Side-chain requirements of a nanobody directed at a helical site on a LysR family regulator

A helical surface that mixes exposed hydrocarbon with charged groups asks two things of a binder: to cover the nonpolar side chains, and to leave the polar ones with either a partner or access to water. The site studied here, on a LysR family transcriptional regulator from Marinilabiliales, posed this problem, with valine, methionine and phenylalanine lying among acidic, basic and amide side chains.

The target sequence was: MTEVELHIHVNKDGKLLVTPERIHLLRLIEETGSLLTASKQVGVSYNKAWKMIDAMNSISSSPVVSKQRGGSGGGGAVVTDFGRLILDEYAVMEKVVSQFTQKFNAEINM

The starting nanobody (VHH) was: QVQLVESGGGVVQAGGSLRLSCAASGSGVEILAMAWYRQAPGNVRRLVAAIIVLDNDPNYEDSVRGRFTISRDNAENTVSLQMNSLKPEDTAIYYCNVLYLKPGSTIFRKSWGQGTQVTVSS

Structure prediction before any mutation:
Amino acid sequence: MTEVELHIHVNKDGKLLVTPERIHLLRLIEETGSLLTASKQVGVSYNKAWKMIDAMNSISSSPVVSKQRGGSGGGGAVVTDFGRLILDEYAVMEKVVSQFTQKFNAEINM
Amino acid sequence: QVQLVESGGGVVQAGGSLRLSCAASGSGVEILAMAWYRQAPGNVRRLVAAIIVLDNDPNYEDSVRGRFTISRDNAENTVSLQMNSLKPEDTAIYYCNVLYLKPGSTIFRKSWGQGTQVTVSS
Repeated sequence: MTEVELHIHVNKDGKLLVTPERIHLLRLIEETGSLLTASKQVGVSYNKAWKMIDAMNSISSSPVVSKQRGGSGGGGAVVTDFGRLILDEYAVMEKVVSQFTQKFNAEINM
Repeated sequence: QVQLVESGGGVVQAGGSLRLSCAASGSGVEILAMAWYRQAPGNVRRLVAAIIVLDNDPNYEDSVRGRFTISRDNAENTVSLQMNSLKPEDTAIYYCNVLYLKPGSTIFRKSWGQGTQVTVSS
């Protein structure tokens, strides 16, 4: 079966701010309250999950994820209000793209 | 390059209703989604409702589902938000947002309205 698959990358000032993997991590941090649990569910190492957070925070105009004081590595990350705005805007784009991919897949002959 | 004109905000008692309207103007653009966000005092802007143009598909945050209705008028590129059973926690500046493409572009673009105040008194 031939399928079109679309992925959204968001750049800020020529740097990669958001990817599907980074959005997935953010959502799981918000749902579980645990960076360690979120990293396991995304399928990345704990250290890679921290690097993804650091990359987003360094590129973004405001922190996307806040590191809690005194927290262990497993529970020390919280999605900020700005991070939630990113999630909101991304979700609208996802719905638009999903409708386009459904249309393309209905008409593809490859 | 899409210009947005919002209207319909105001002061209303709890349990009351308001209807927000936003007209999008801009020749030759393809509007992909129209949305309402709100910003309560001390908070960041958050999505309230969006309508995805291709399938005319409305989407709502949980706290407004069943009370608010987003709708779009194709003829005028106008999005409306009917807000019923208003609560004091609905008090916010409401912003219209559009996601669009310019002719020949594959880059998503967005425009924000200036915002309209909604105040719900108890």

All structures were predicted, and each effect described reflects a computed assessment of the interface rather than a measurement. Residues are numbered sequentially along each chain, not by an antibody scheme.

In the starting model, binder framework residues Y37, V44, R46 and L47 met the target between D81 and V92. CDR2 lay against target K95, V96, Q99 and F100, CDR1 reached V96 and F100, and CDR3 covered M93 and V97 and paired with E89. Each round made substitutions in the best design so far, termed the baseline.

In round 1, L54G+D55P in CDR2 left computed binding about level. L54 had rested on target Q99 and F100, and D55 had formed a backbone hydrogen bond with Q99, whereas glycine and proline only grazed Q99. New framework contacts with target R84 and D88 may have offset the loss. The starting design remained the baseline.

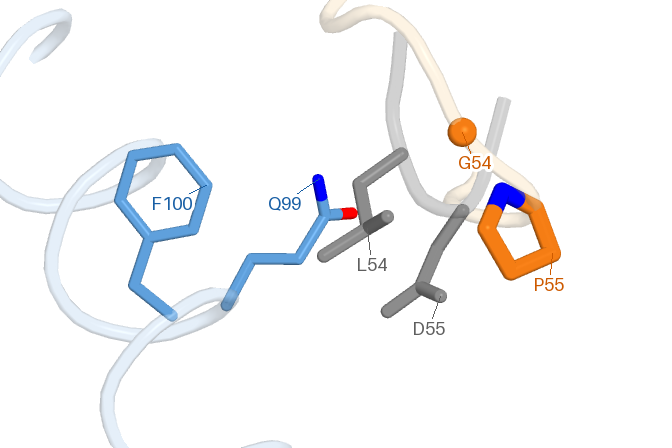
L54G+D55P beside target Q99 and F100, with old side chains in gray, new ones in orange and target residues in blue. These views use one predicted model apiece and draw its polar contacts as dashes; the text follows the consensus of the predictions, so the two can differ.

Computed binding fell sharply with N59H+L99R in round 2. Binder N59 had hydrogen-bonded to target K95, and L99 in CDR3 had lain against target M93. The variant could not be placed reliably, so its contacts were unknown. Putting a charge against methionine was a plausible cost, although the histidine could also have contributed.

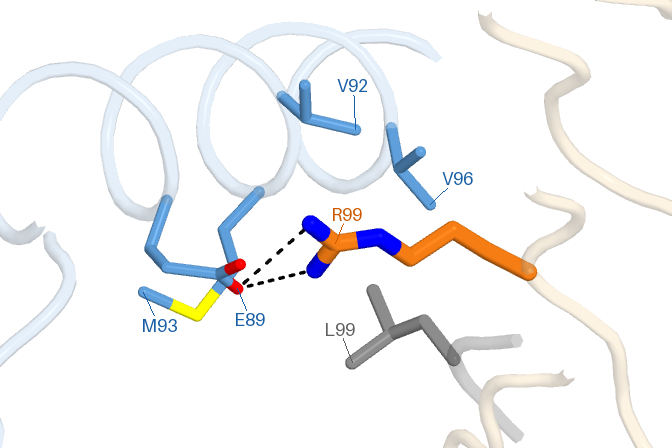
L99R with target E89, V92, M93 and V96.

Round 3 introduced D57E+N59E, and computed binding scarcely moved. In CDR2, E59 replaced the asparagine's hydrogen bond to target K95 with a salt bridge, while E57 gave up a marginal contact with target Q99. Binder I52 and D55 also lost interactions with that glutamine, perhaps cancelling any benefit of the ion pair. Neither substitution was kept.

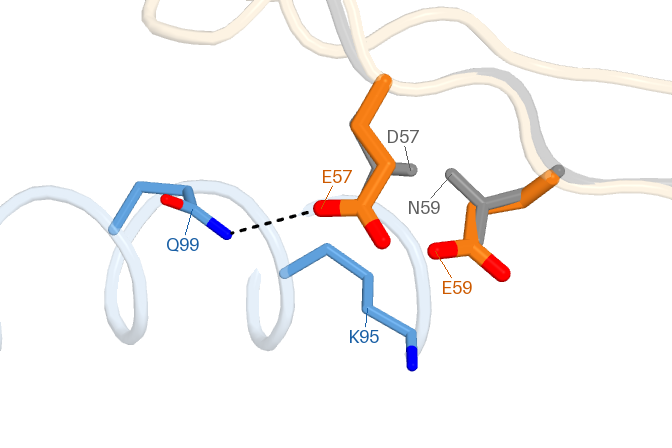
D57E+N59E near target K95 and Q99.

F108M, tested alone in round 4, made no appreciable difference to computed binding and was not adopted. The CDR3 phenylalanine had covered target M93 and V97, and methionine retained only M93. An aromatic ring thus appeared dispensable when a flexible nonpolar chain took its place.

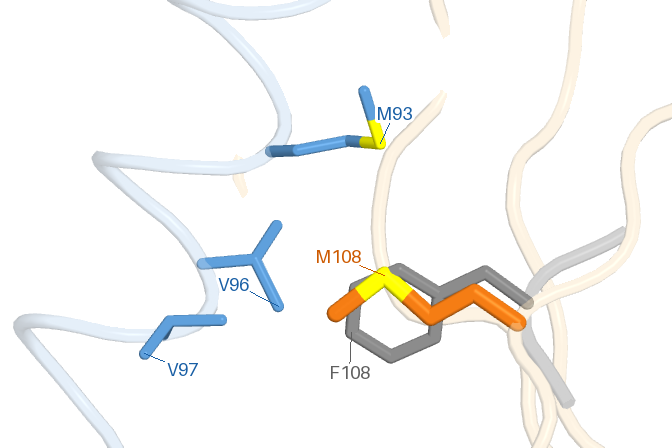
F108M alongside target M93, V96 and V97.

In round 5, L32W+L54N sent computed binding far down. Both leucines had touched target F100, with L32 in CDR1 also reaching target V96, and no dependable arrangement emerged without them. Tryptophan may have been too bulky, or asparagine too polar beside the phenyl ring, but the two effects were not separated.

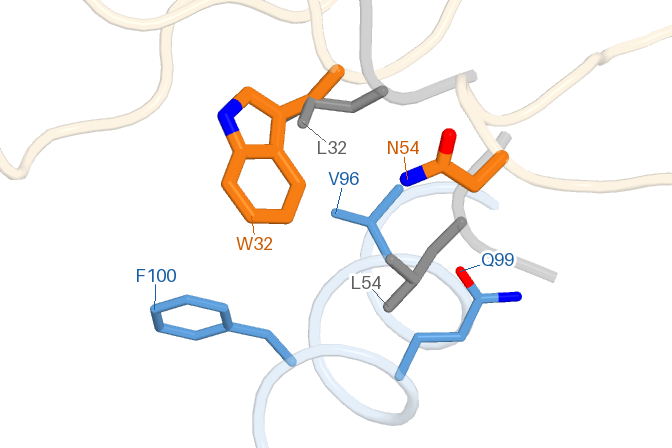
L32W+L54N with target V96, Q99 and F100.

Round 6 paired A33V+L54T and produced a large drop in computed binding. A33 in CDR1 had sat at the edge of contact with target V92 and V96, and L54 had covered target Q99 and F100. The new complex was too uncertain to interpret. Crowding by the branched valine was one possibility, and poorer packing by threonine another.

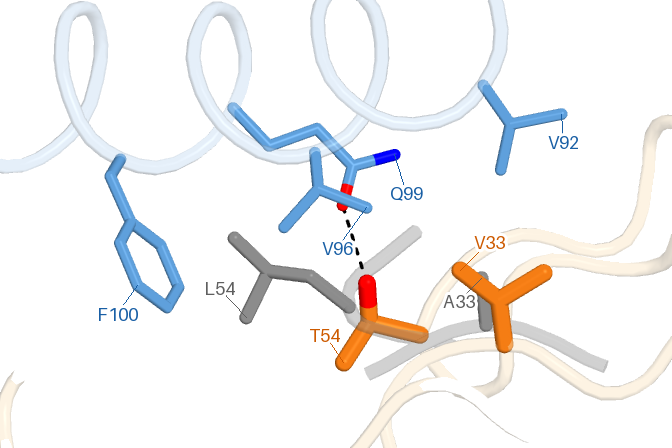
A33V+L54T near target V92, V96, Q99 and F100.

With D57H+L99W in round 7, computed binding went down. Tryptophan kept the leucine's contact with target M93 and added V92, but binder F108 exchanged target M93 for V96. H57 found no lasting partner, and binder D55 lost its backbone hydrogen bond. The larger ring may have disturbed neighbouring CDR3 packing, though its effect was not isolated.

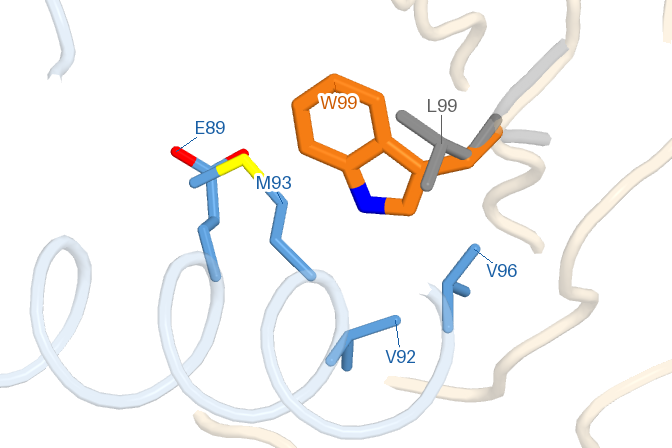
L99W among target E89, V92, M93 and V96.

Computed binding held steady when D57E was made alone in round 8. The aspartate's faint contact with target Q99 disappeared, as did the packing of binder I52 and the backbone hydrogen bond of D55 to that residue. These interactions seemed to matter little in the starting design, which remained the baseline.

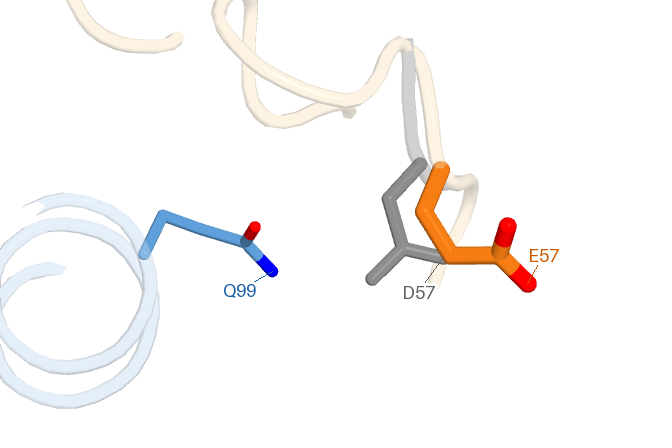
D57E beside target Q99.

A33I+F108Y lowered computed binding greatly in round 9. A33 had lain just short of target V92 and V96, and F108 against target M93 and V97, but the variant had no trustworthy placement. Isoleucine may have overfilled the space at position 33, while tyrosine brought a hydroxyl group toward a nonpolar patch.

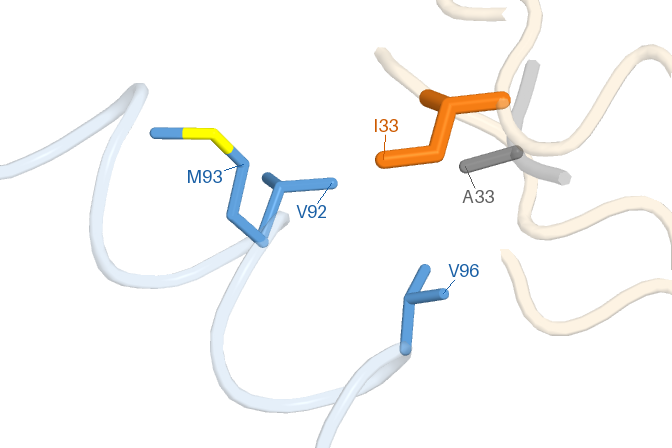
A33I with target V92, M93 and V96.

Round 10 tested L54I+F108R, and computed binding went down steeply. The prediction did not settle on a complex, leaving the fate of the contacts with target M93, V97, Q99 and F100 unknown. Since methionine had been tolerated at position 108, arginine's charge was a reasonable suspect, although altered branching at position 54 could not be excluded.

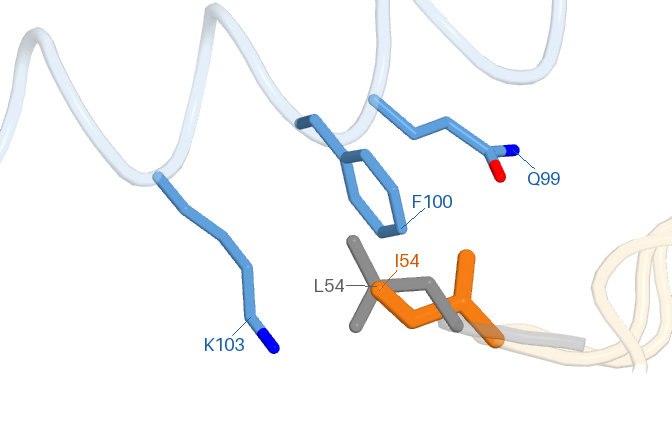
L54I near target Q99, F100 and K103.

In round 11, I52T+L101R raised computed binding and became the baseline. In CDR2, threonine kept the isoleucine's contacts with target K95 and Q99, lost V96, and added a hydrogen bond to Q99. Binder D57 now engaged target K95 through a salt bridge and a backbone hydrogen bond, as binder N59 drew away. In CDR3, R101 brushed target F100, where leucine had made no consistent contact. A better polar match around CDR2 was a possible explanation, but neither substitution could be credited alone.

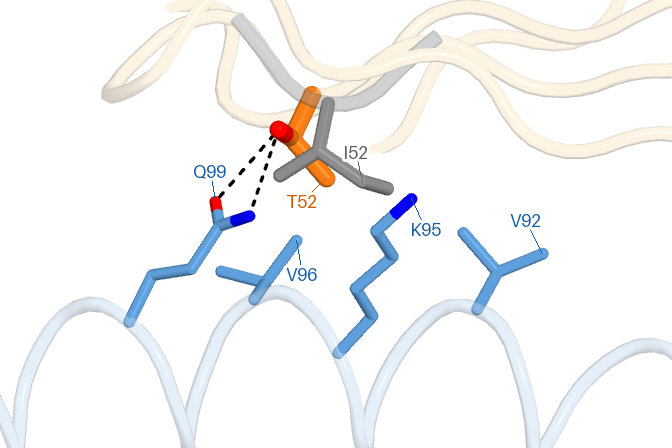
I52T with target V92, K95, V96 and Q99.

Against this baseline, N59D+F108P brought computed binding down in round 12. D59 turned a marginal contact with target K95 into a salt bridge, but proline abandoned target V96 and V97, which F108 had covered. The lost nonpolar packing, or proline's constraint on CDR3, probably outweighed the added ion pair.

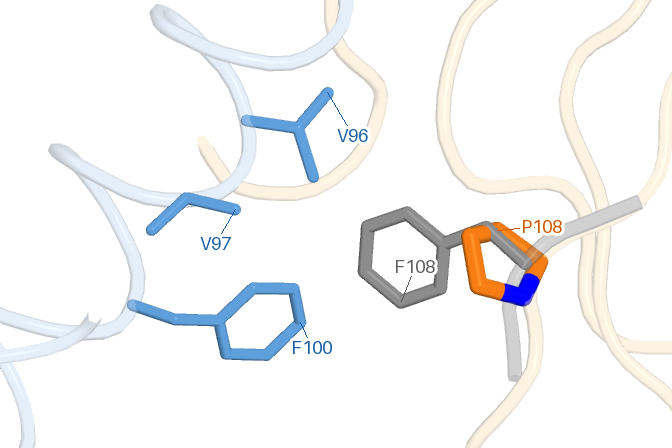
F108P beside target V96, V97 and F100.

Computed binding declined with L54P in round 13. Leucine had spanned target Q99, F100 and K103, and proline held none of them. Despite new contacts nearby, binder D57 and P58 lost their backbone hydrogen bonds to target K95. Because glycine had been tolerated in round 1, albeit in another background, distortion of the loop may have mattered more than removal of the leucine.

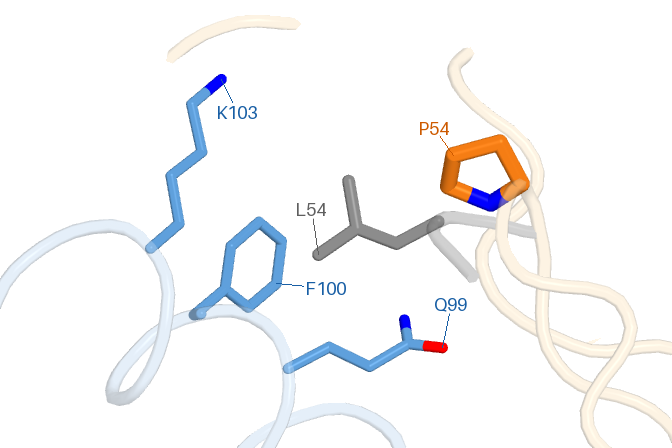
L54P alongside target Q99, F100 and K103.

Round 14 made the single substitution A33R, which cut computed binding severely. Alanine had only skimmed target V92 and V96, and the arginine variant gave no reliable complex. A long, charged chain was presumably unsuited to this confined, nonpolar spot, in keeping with the losses seen in the pairs containing valine or isoleucine here.

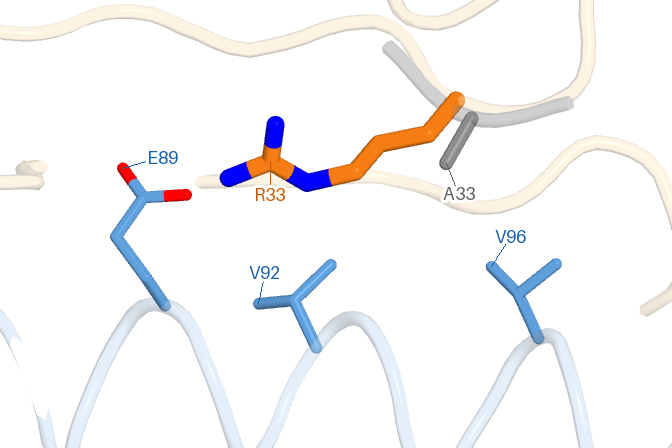
A33R with target E89, V92 and V96.

D57E+R101A followed in round 15, and computed binding went down. Glutamate preserved the hydrogen bond to target Q99 but lost all of the aspartate's interactions with target K95, while alanine lost the light touch on target F100. The extra methylene may have misaligned the carboxylate. However, D57E had been neutral earlier, so removal of the arginine could equally have been responsible.

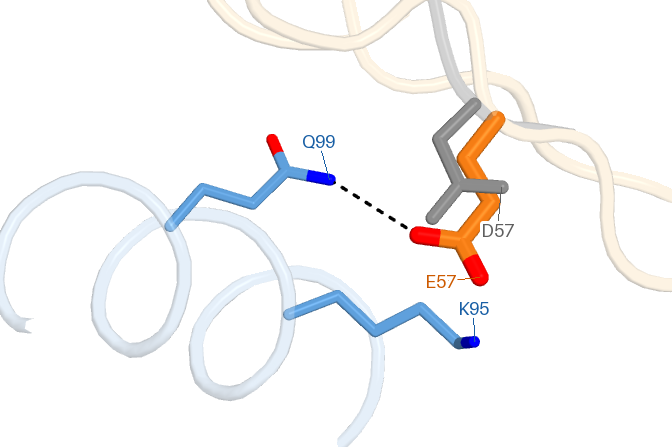
D57E near target K95 and Q99.

In round 16, A33T+L54Y reduced computed binding. Threonine settled against target V92, and tyrosine added target V96 to the leucine's former partners. Meanwhile, binder L32, D55 and D57 lost packing against target V96, Q99 and K95, respectively. The larger side chains seemed to gain their contacts at their neighbours' expense.

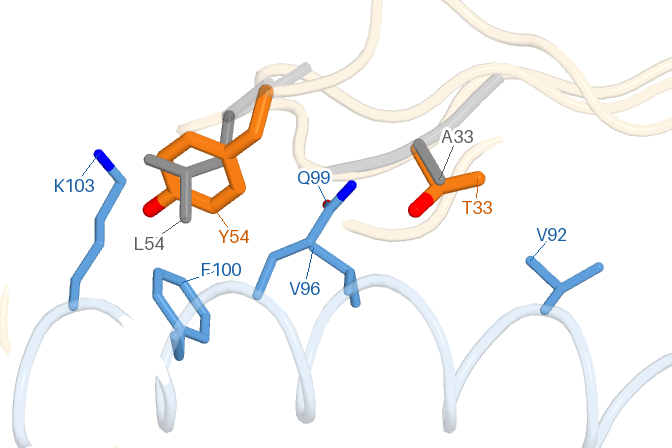
A33T+L54Y with target V92, V96, Q99, F100 and K103.

Computed binding went up with D55Y in round 17, and the substitution was carried forward. Aspartate had touched target Q99 and formed a salt bridge with target K103, whereas tyrosine kept only the Q99 contact. The contacts therefore did not explain the gain. An aromatic face may have covered the glutamine at a lower cost in desolvation than a carboxylate.

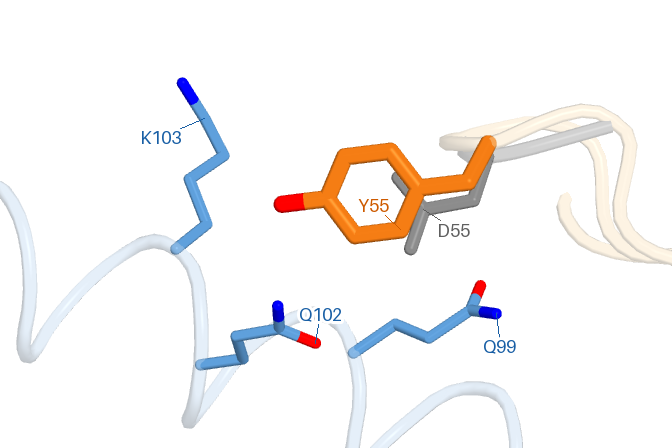
D55Y beside target Q99, Q102 and K103.

Round 18 combined F108M+K110P, which increased computed binding and entered the baseline. Position 108 shifted from target V96 and V97 to M93, and proline gave up the lysine's salt bridge with target E89. Elsewhere, binder A50 closed onto target V92 and binder T52 onto target V96. Proline may have favorably reshaped CDR3, but F108M had been tested alone only in an earlier background, so the gain belonged to the pair.

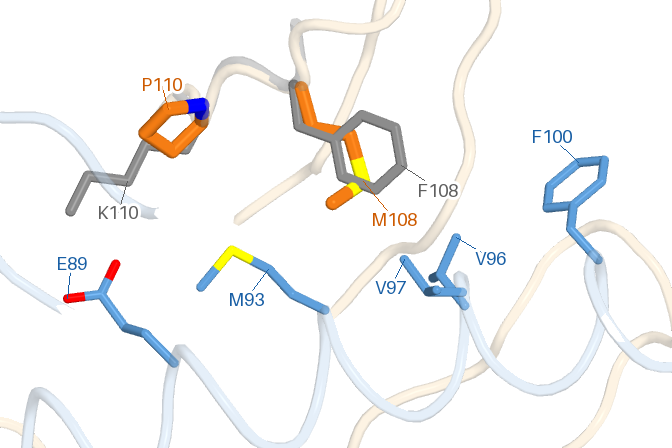
F108M+K110P with target E89, M93, V96, V97 and F100.

In round 19, T52I+D57E left computed binding essentially unchanged, and the baseline stood. Isoleucine kept the threonine's packing without its hydrogen bond to target Q99, and E57 released target K95 while still bonding to Q99. In possible compensation, binder Y55 gained a backbone hydrogen bond to target Q99 and binder N59 leaned on target K95. The polar contacts acquired in round 11 thus appeared replaceable.

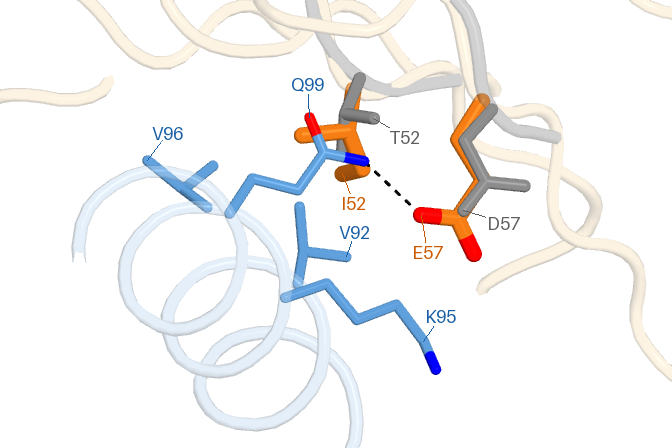
T52I+D57E near target V92, K95, V96 and Q99.

The best design overall came from round 18 and carried I52T+D55Y+L101R+F108M+K110P. Its computed binding was far above that of the start, and its interface was predicted with confidence.

Its sequence was: QVQLVESGGGVVQAGGSLRLSCAASGSGVEILAMAWYRQAPGNVRRLVAAITVLYNDPNYEDSVRGRFTISRDNAENTVSLQMNSLKPEDTAIYYCNVLYRKPGSTIMRPSWGQGTQVTVSS

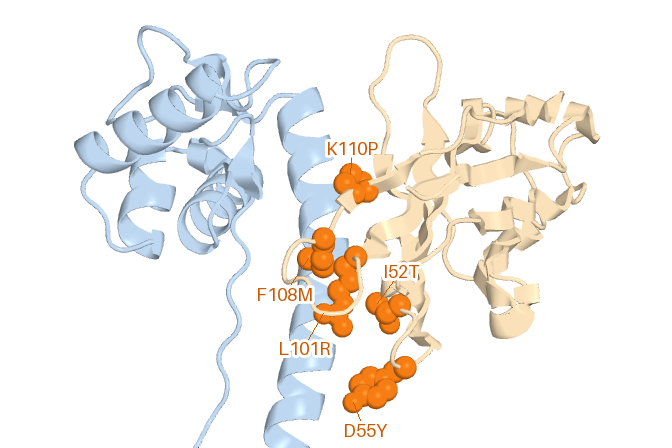
The whole final complex, with the target in pale blue, the binder in pale orange and side chains that differ from the start as orange spheres.

Taken together, the predictions favored moderately sized nonpolar side chains over target V92, M93, V96 and F100, supplied by binder L32, A50, L54, L99 and M108, with a small alanine at position 33. The framework held the other end of the site, where binder R46 and L47 bonded to target D88, and Y37, V44 and W112 lay along target D81, L85 and E89, although these binder positions were never varied. Around target K95 and Q99, the favored CDR2 offered polar partners at T52 and D57, for which alternatives were tolerated, and tyrosine at position 55, the only gain traced to a single substitution. Binder R101 and P110 accompanied gains despite little direct contact.

The predictions argued against enlarging binder position 33 or placing proline at 54. On the weaker evidence of paired substitutions, they also disfavored tryptophan at 32 or 99, arginine at 99 or 108, and proline or tyrosine at 108. Salt bridges were a poor guide, since designs that added one at position 59 did not improve, while those that gave up the bridges to target K103 and E89 rose in computed binding.